Antibody Fv variants against a Flavobacteriales GIN domain protein

A loop lysine, with a phenylalanine and a proline nearby, marks the site where this antibody Fv is modelled on its target, an auto-transporter adhesin head GIN domain-containing protein from Flavobacteriales. Every structure and outcome here is a computed prediction, with nothing measured in a lab.

Target sequence: MKTLKILMLLLATVSANLFAQRTIQFGKFTDKDGYPVKGTSFERGFEKQIIVNSYLVSNGNSVTITIPNSPAVNAFQSIVNSKFALQNGEISIVQIQAERKAVSQKIQMTAIKVTSVQLGDGTATIVLEPATLDNVYTGMNGNTR

Starting design: VH: QVQLQESGPGLVKPSETLSLTCTVSGFSLGINDGHWVRQAPGKGLEWLGVIYSPDLPHYNTPFTSRLTISVDTSKNQFSLKLSSVTAADTAVYYCARLEGADEPHWGQGTLVTVSS VL: EIVLTQSPDFQSVTPKEKVTITCRASQSVDSNLHWYQQKPDQSPKLLIKHASKLESGIPSRFSGSGSGTDFTLTINSLEAEDAATYYCQQSDNYPYTFGQGTKLEIK

This is the structural model for those sequences.
């Protein structure tokens, strides 16, 4: 019993250390006229970018994002199911380990149609249909901020 | 019609916590921004911070250790707590919405005096 | 932090004259600069949003121009009711900041 208790304690401490590192995502978009869609991030190096709570890239390059309910949602709502498209978009996937931030991946998109905006409790879920989508990977020890 | 109204004690003793509530009507804080701005007598405007959701407050740098902004979306209210106040914290405090697609909205302001 | 510097700090002006107030930002704020009017014992009132867009209900004698770092508020024919303090404010990045204010008085 004592050996199992020590093992469980060791697993708890290791798990806590592993969960200290985290991934966050930020979005930069330009509207149909080329103006920046301002978000609410106050993360250093990503100020006024859109906080992306979660993202999913589906077959056919469809991208679903969940963002906080914020003024940025209006930019997506204004063109939902229209002939207009956002000019550019980029999702930065940022790894945070201790005091370091590193962009591990960027999802770059152009000519982005918006096909759905669903408002939830405190968030909005937005379906993006870009004309082009490129994944750009960088090293895990890269320090972009 | 959007309206913001500040409420709270007008007199606070030094070293205590200044506490204010902004009651909002005409929009849901779940989509909107809630700002606090203050103005010391005879001085300019000073932005204190903003809240977008319970997990998204942001504070002006000098206040990060003393200021808490929170929101209660069920009551359509957001609040300010400023700890360890001094006479330098005497000001008119405004709540505002500044980031909507429509015009900004300001409360009427409430004077808070820090005095023994 | 983006510092906004207004000029002048104070101006005493004859009615019907043109008044120009400038705001200089320490770095580019694109068009994310706004102009407020504040009368004694009142909350700030938005005049101009996004550098040049006149707010609904504001008299057409008010106008704004500029982008990047240099901005101007113009009152083309000063009225007595325009005696107030004027502030520029940027929303381009955190923290949001205000200029120090320009007080206009009537001669």
């Amino acid at each position: 019993m004592k050996t199992l208790k020590i093992l469980m304690l060791l697993l708890a401490t290791v798990s806590a250390n592993l969960f200290a590192q985290r991934t966050i995502q930020f979005g930069k978009f330009t509207d149909k006229d080329g103006y920046p869609v301002k978000g609410t991030s106050f993360e250093r190096g990503f100020e006024k970018q859109i906080i992306v709570n979660s993202y999913l890239v589906s077959n056919g390059n469809s991208v679903t994002i969940t963002i906080p309910n914020s003024p940025a949602v209006n930019a997506f709502q204004s063109i939902v199911n229209s002939k207009f498209a956002l000019q550019n978009g980029e999702i930065s996937i940022v790894q945070i380990q201790a005091e370091r931030k590193a962009v591990s991946q960027k999802i770059q998109m152009t000519a982005i149609k918006v096909t759905s905006v669903q408002l939830g409790d405190g968030t909005a879920t937005i379906v993006l249909e870009p004309a082009t989508l490129d994944n750009v990977y960088t090293g895990m020890n890269g320090n972009t901020r | 019609q959007v309206q913001l109204q500040e409420s709270g004690p007008g007199l606070v003793k030094p070293s205590e916590t200044l506490s204010l509530t902004c009651t909002v009507s005409g929009f849901s804080l779940g989509i909107n921004d809630g700002h606090w701005v203050r103005q010391a007598p005879g001085k300019g405007l000073e932005w204190l911070g903003v809240i977008y959701s319970p997990d998204l407050p942001h504070y002006n740098t000098p206040f990060t250790s003393r200021l808490t902004i929170s929101v209660d979306t069920s009551k359509n209210q957001f609040s300010l707590k400023l700890s360890s106040v001094t006479a330098a914290d005497t000001a008119v405090y405004y709540c505002a919405r500044l980031e909507g697609a429509d015009e900004p909205h300001w409360g009427q302001g409430t004077l808070v005096t820090v005095s023994s | 932090e983006i510092v906004l510097t207004q000029s002048p700090d104070f101006q005493s002006v004859t009615p019907k004259e043109k008044v120009t107030i400038t705001c200089r930002a320490s770095q580019s704020v694109d068009s994310n600069l706004h102009w407020y009017q504040q009368k004694p014992d009142q909350s700030p009132k938005l005049l101009i949003k996004h550098a040049s867009k006149l707010e609904s209900g504001i008299p057409s004698r008010f106008s704004g121009s500029g982008s990047g770092t240099d901005f101007t508020l113009t009152i083309n024919s000063l009225e007595a009711e325009d005696a107030a303090t004027y502030y520029c404010q940027q929303s381009d990045n955190y923290p949001y900041t205000f200029g120090q204010g320009t007080k206009l008085e009537i001669k």

Numbering runs sequentially along each chain, and binder residues are marked VH or VL. At the start, target Lys48 forms a salt bridge with VH Glu99, hydrogen-bonds to VL Tyr96 and lies against VL Tyr94. Each round mutates the template, meaning the best design so far.

In round 1, VL Asp92→Trp in CDR-L3 ranks far worse than the starting design. The aspartate forms a salt bridge with target Lys38, whereas the tryptophan variant cannot be placed reliably on the target. The mutation both removes a charge and adds a large ring, so poor fit could explain the result without the salt bridge being essential.

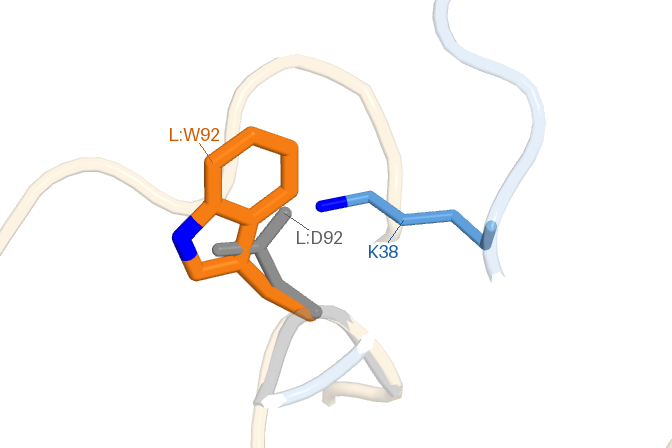
VL Asp92→Trp beside target Lys38, with the old side chain in gray, the new one in orange and the target in blue. Here and below, any dashes link polar atoms that lie close in one sampled model; a bond that most other predictions lack is treated as absent in the text.

Round 2, VH His58→Ser in CDR-H2, comes out far behind in the prediction. The histidine rests against target Phe42, and with serine the binding arrangement becomes uncertain. Serine is probably too small to cover the phenylalanine as a ring does.

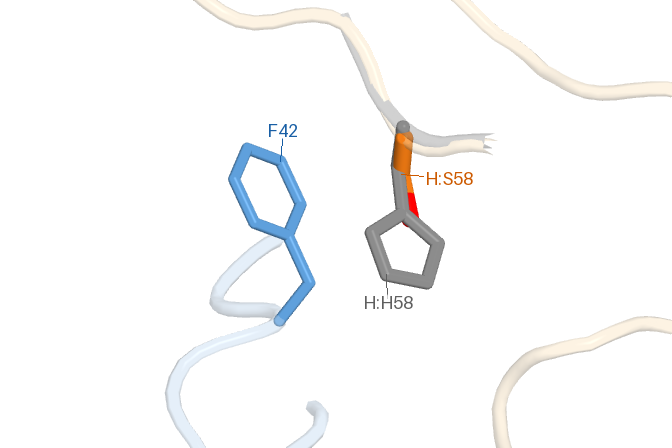
VH His58→Ser beside target Phe42.

Round 3 makes VH Tyr52→Phe, also in CDR-H2, and ranks worse. The tyrosine lies against target Thr40, while the phenylalanine variant finds no dependable placement. Only the hydroxyl is removed, which suggests that a polar tip suits this spot, although no specific hydrogen bond accounts for the loss.

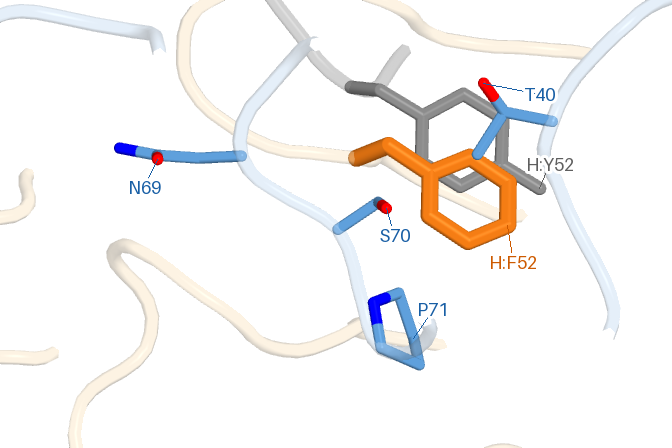
VH Tyr52→Phe with target Thr40, Asn69, Ser70 and Pro71.

With VL Asn32→Glu in CDR-L1, round 4 comes out ahead in the prediction. The asparagine only grazes target Lys38, but the longer glutamate settles against both Lys38 and Pro36 of the target. Extra reach and a negative charge near the lysine plausibly help. On the other chain, VH Asn32 gains contact with target Pro71 and hydrogen bonds to target Asn74 and the backbone of Ser70. This variant becomes the template.

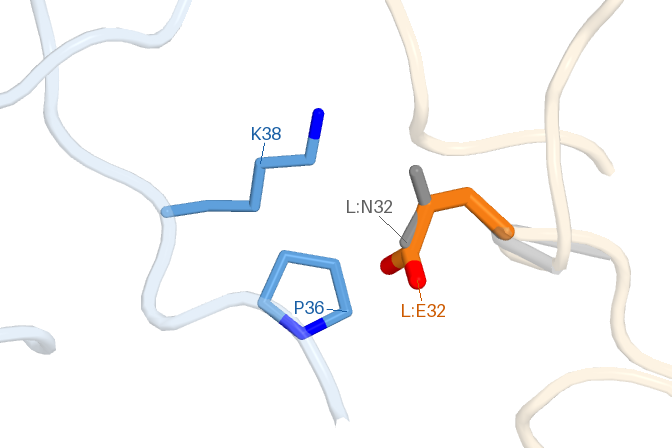
VL Asn32→Glu with target Pro36 and Lys38.

The round 5 variant, VL Tyr96→Trp in CDR-L3, is expected to be a much weaker binder. The tyrosine lies along target Lys48 and hydrogen-bonds to it, and after the mutation the complex is no longer well defined. Tryptophan is bulkier and has no hydroxyl to accept a bond from the lysine, and either difference could matter.

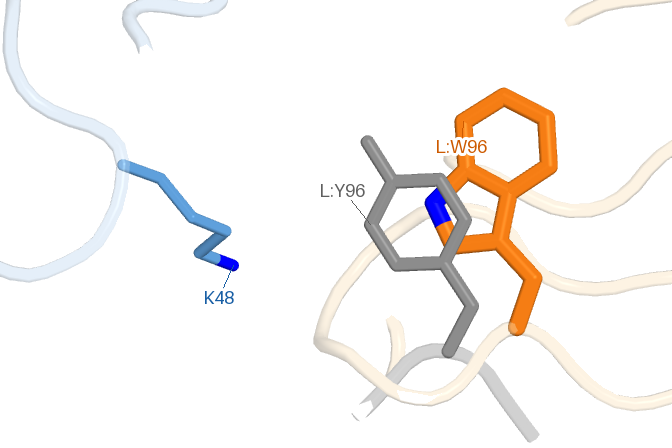
VL Tyr96→Trp beside target Lys48.

In round 6, VH Asp33→Arg in CDR-H1 ranks far worse. The aspartate sits against target Pro71, while the arginine variant has no trustworthy docking position. A long, positive side chain may crowd the proline or be repelled by the lysines of the site.

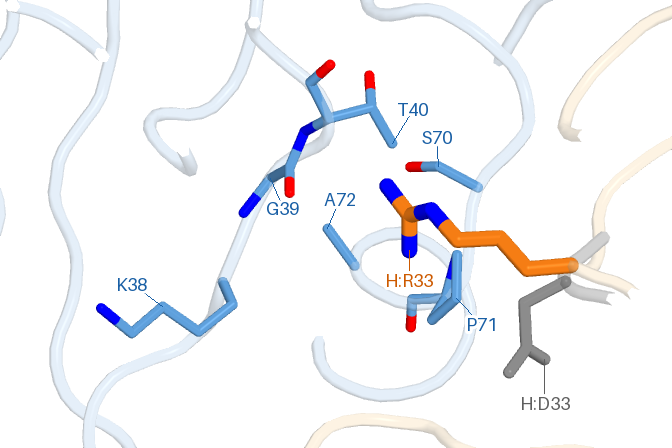
VH Asp33→Arg with target Lys38, Gly39, Thr40, Ser70, Pro71 and Ala72.

VH Glu99→Trp in CDR-H3 puts round 7 far behind in the prediction. The glutamate pairs with target Lys48 and touches target Pro71, and with tryptophan no clear binding mode emerges. An aromatic ring can suit a proline, but here it apparently cannot replace the charge pair or find enough room.

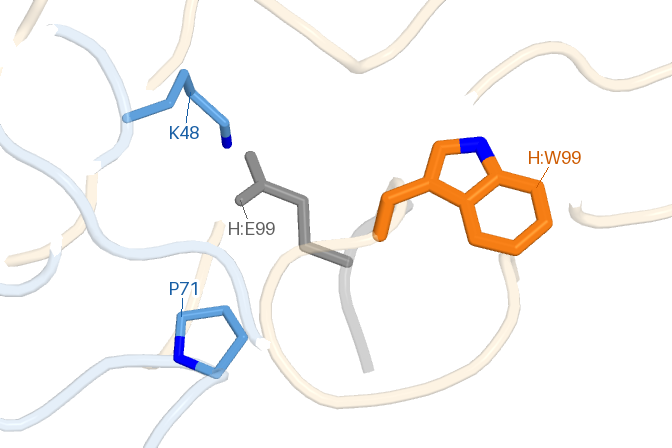
VH Glu99→Trp with target Lys48 and Pro71.

Round 8, VL Asn93→Gly in CDR-L3, ranks about level with the template and is not kept. The asparagine's contact with target Glu47 gives way to a faint touch on target Lys48, and elsewhere VL Lys53 loses a salt bridge to target Asp33. Neither lost interaction appears to contribute much.

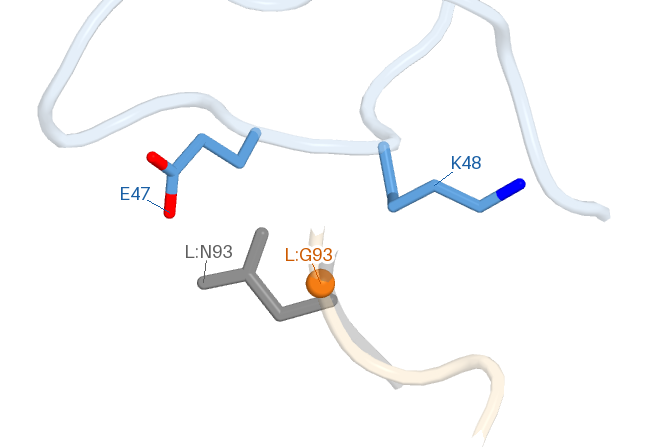
VL Asn93→Gly with target Glu47 and Lys48.

Round 9 introduces VL Asp92→Lys in CDR-L3, and the ranking hardly moves. The aspartate's salt bridge to target Lys38 goes, and the new lysine merely brushes target Lys48. However, target Lys38 gains a salt bridge with VL Glu32 and a hydrogen bond with VL Ser91, which may compensate. An acid at VL position 92 thus looks dispensable here. Bulk may have been the trouble in round 1, though that variant also lacked VL Glu32. The template is unchanged.

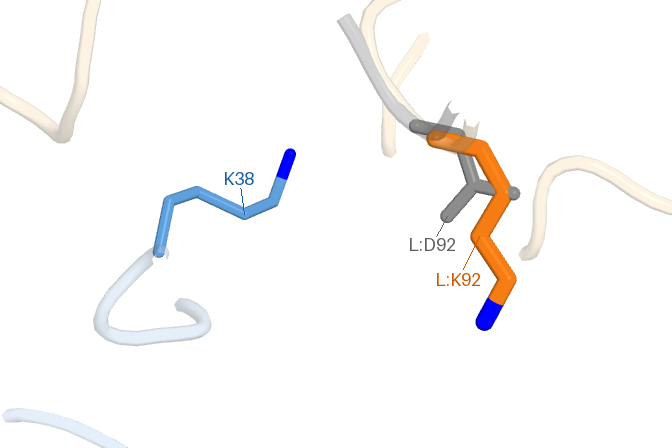
VL Asp92→Lys beside target Lys38.

In round 10, VH Glu99→Phe in CDR-H3 is expected to give a much weaker binder. The template's salt bridge to target Lys48 and contact with target Pro71 are replaced by an unreliable model of the complex. Since the smaller ring fares as poorly as tryptophan, loss of the acid is a likely common cause, although neither variant separates charge from shape.

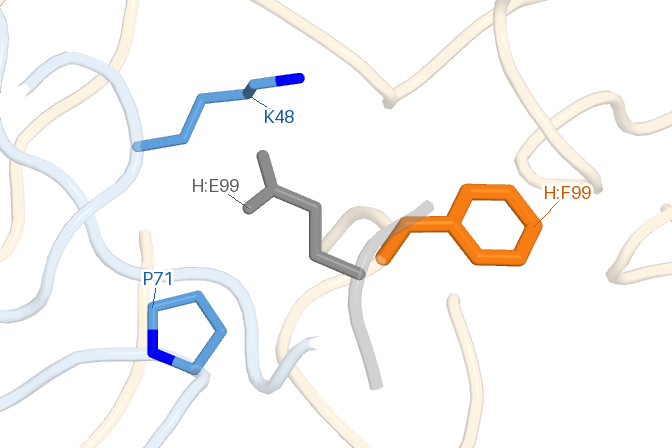
VH Glu99→Phe with target Lys48 and Pro71.

Round 11, VH Gly30→Thr in CDR-H1, ranks better. The glycine makes no lasting contact, and the threonine only skims target Asn69 and Ser70. Its neighbours change more. VH Ile31 gains contact with target Asn69 and Val73, along with a backbone hydrogen bond to target Asn74, while VH Asn32 loses its hold on target Ser70 and Pro71. Threonine is less flexible than glycine, so it may act indirectly by reshaping the loop. The mutation joins VL Asn32→Glu in the template.

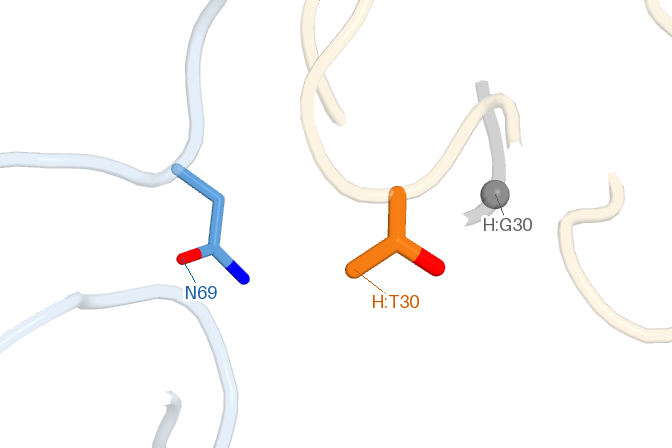
VH Gly30→Thr beside target Asn69.

With VL Ser91→Asp in CDR-L3, round 12 comes out ahead in the prediction. The serine hardly reaches target Lys38 or Lys48, whereas the aspartate presses against Lys38 and forms a salt bridge with it. The new charge pair seems to outweigh the loss of a hydrogen bond from VH His58 to the backbone of target Thr40. The mutation is carried forward.

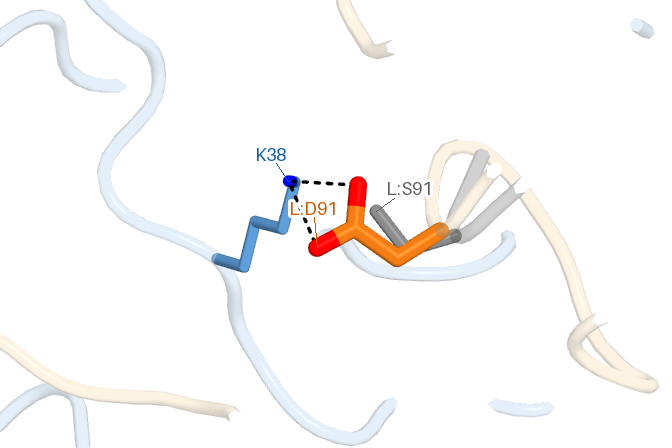
VL Ser91→Asp beside target Lys38.

Round 13 applies VL Asn93→Gly to the updated template and ranks about the same, so the asparagine stays. It leans on target Glu47, while glycine makes only marginal contact with target Glu47 and Lys48. As in round 8, this CDR-L3 side chain seems to add little.

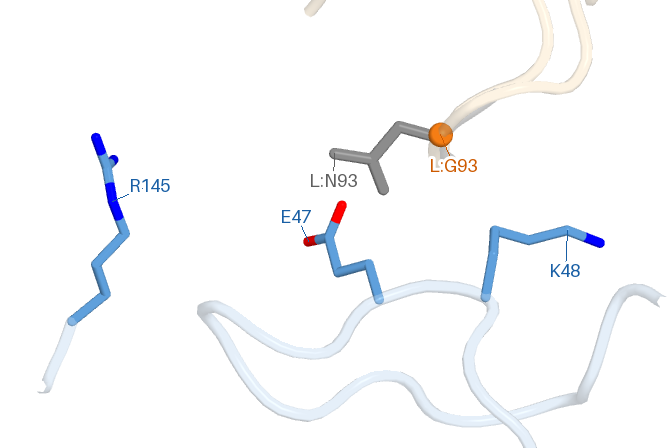
VL Asn93→Gly with target Glu47, Lys48 and Arg145.

In round 14, VH Gly100→Glu in CDR-H3 comes out roughly even and is not adopted. A glancing contact with target Pro71 is exchanged for an equally light one with target Asn74, and VL Lys53 gains a salt bridge to target Asp33. The new acid has no positive partner, which may be why it brings no benefit.

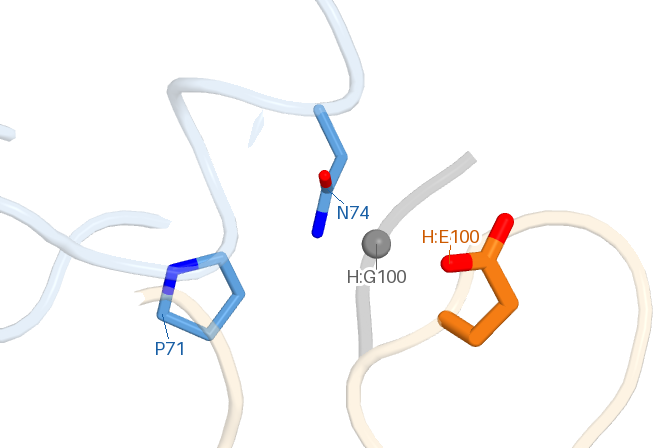
VH Gly100→Glu with target Pro71 and Asn74.

The best design overall is the round 12 template, VH Gly30→Thr/VL Asn32→Glu/VL Ser91→Asp. It ranks far better than the start, and its interface is predicted with confidence.

Final design: VH: QVQLQESGPGLVKPSETLSLTCTVSGFSLTINDGHWVRQAPGKGLEWLGVIYSPDLPHYNTPFTSRLTISVDTSKNQFSLKLSSVTAADTAVYYCARLEGADEPHWGQGTLVTVSS VL: EIVLTQSPDFQSVTPKEKVTITCRASQSVDSELHWYQQKPDQSPKLLIKHASKLESGIPSRFSGSGSGTDFTLTINSLEAEDAATYYCQQDDNYPYTFGQGTKLEIK

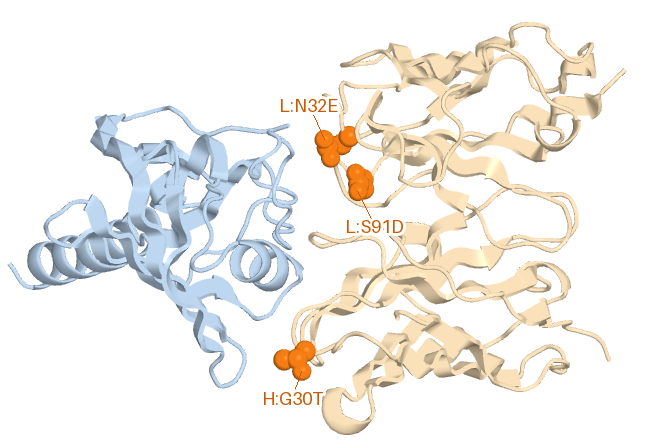
The whole final complex, with the target in pale blue, the binder in pale orange and the side chains that differ from the start as orange spheres.

Against this target, the predictions favor acids that reach the loop lysines. Target Lys38 is best served by VL Glu32 and VL Asp91, and target Lys48 by VH Glu99 together with the hydrogen-bonding VL Tyr96. They also favor rings around these charge pairs, with VH His58 and VL Tyr94 against target Phe42, and VH Tyr52, hydroxyl included, against target Thr40 and Pro71. In CDR-H1, the preferred arrangement has threonine at VH position 30, VH Ile31 against target Asn69, Val73 and Asn74, and the short VH Asp33 beside target Pro71.

The predictions disfavor tryptophan at VL positions 92 and 96, tryptophan or phenylalanine at VH position 99, arginine at VH position 33, serine at VH position 58 and phenylalanine at VH position 52. With VL Glu32 present, VL Lys92, VL Gly93 and VH Glu100 are each tolerated but offer no predicted gain.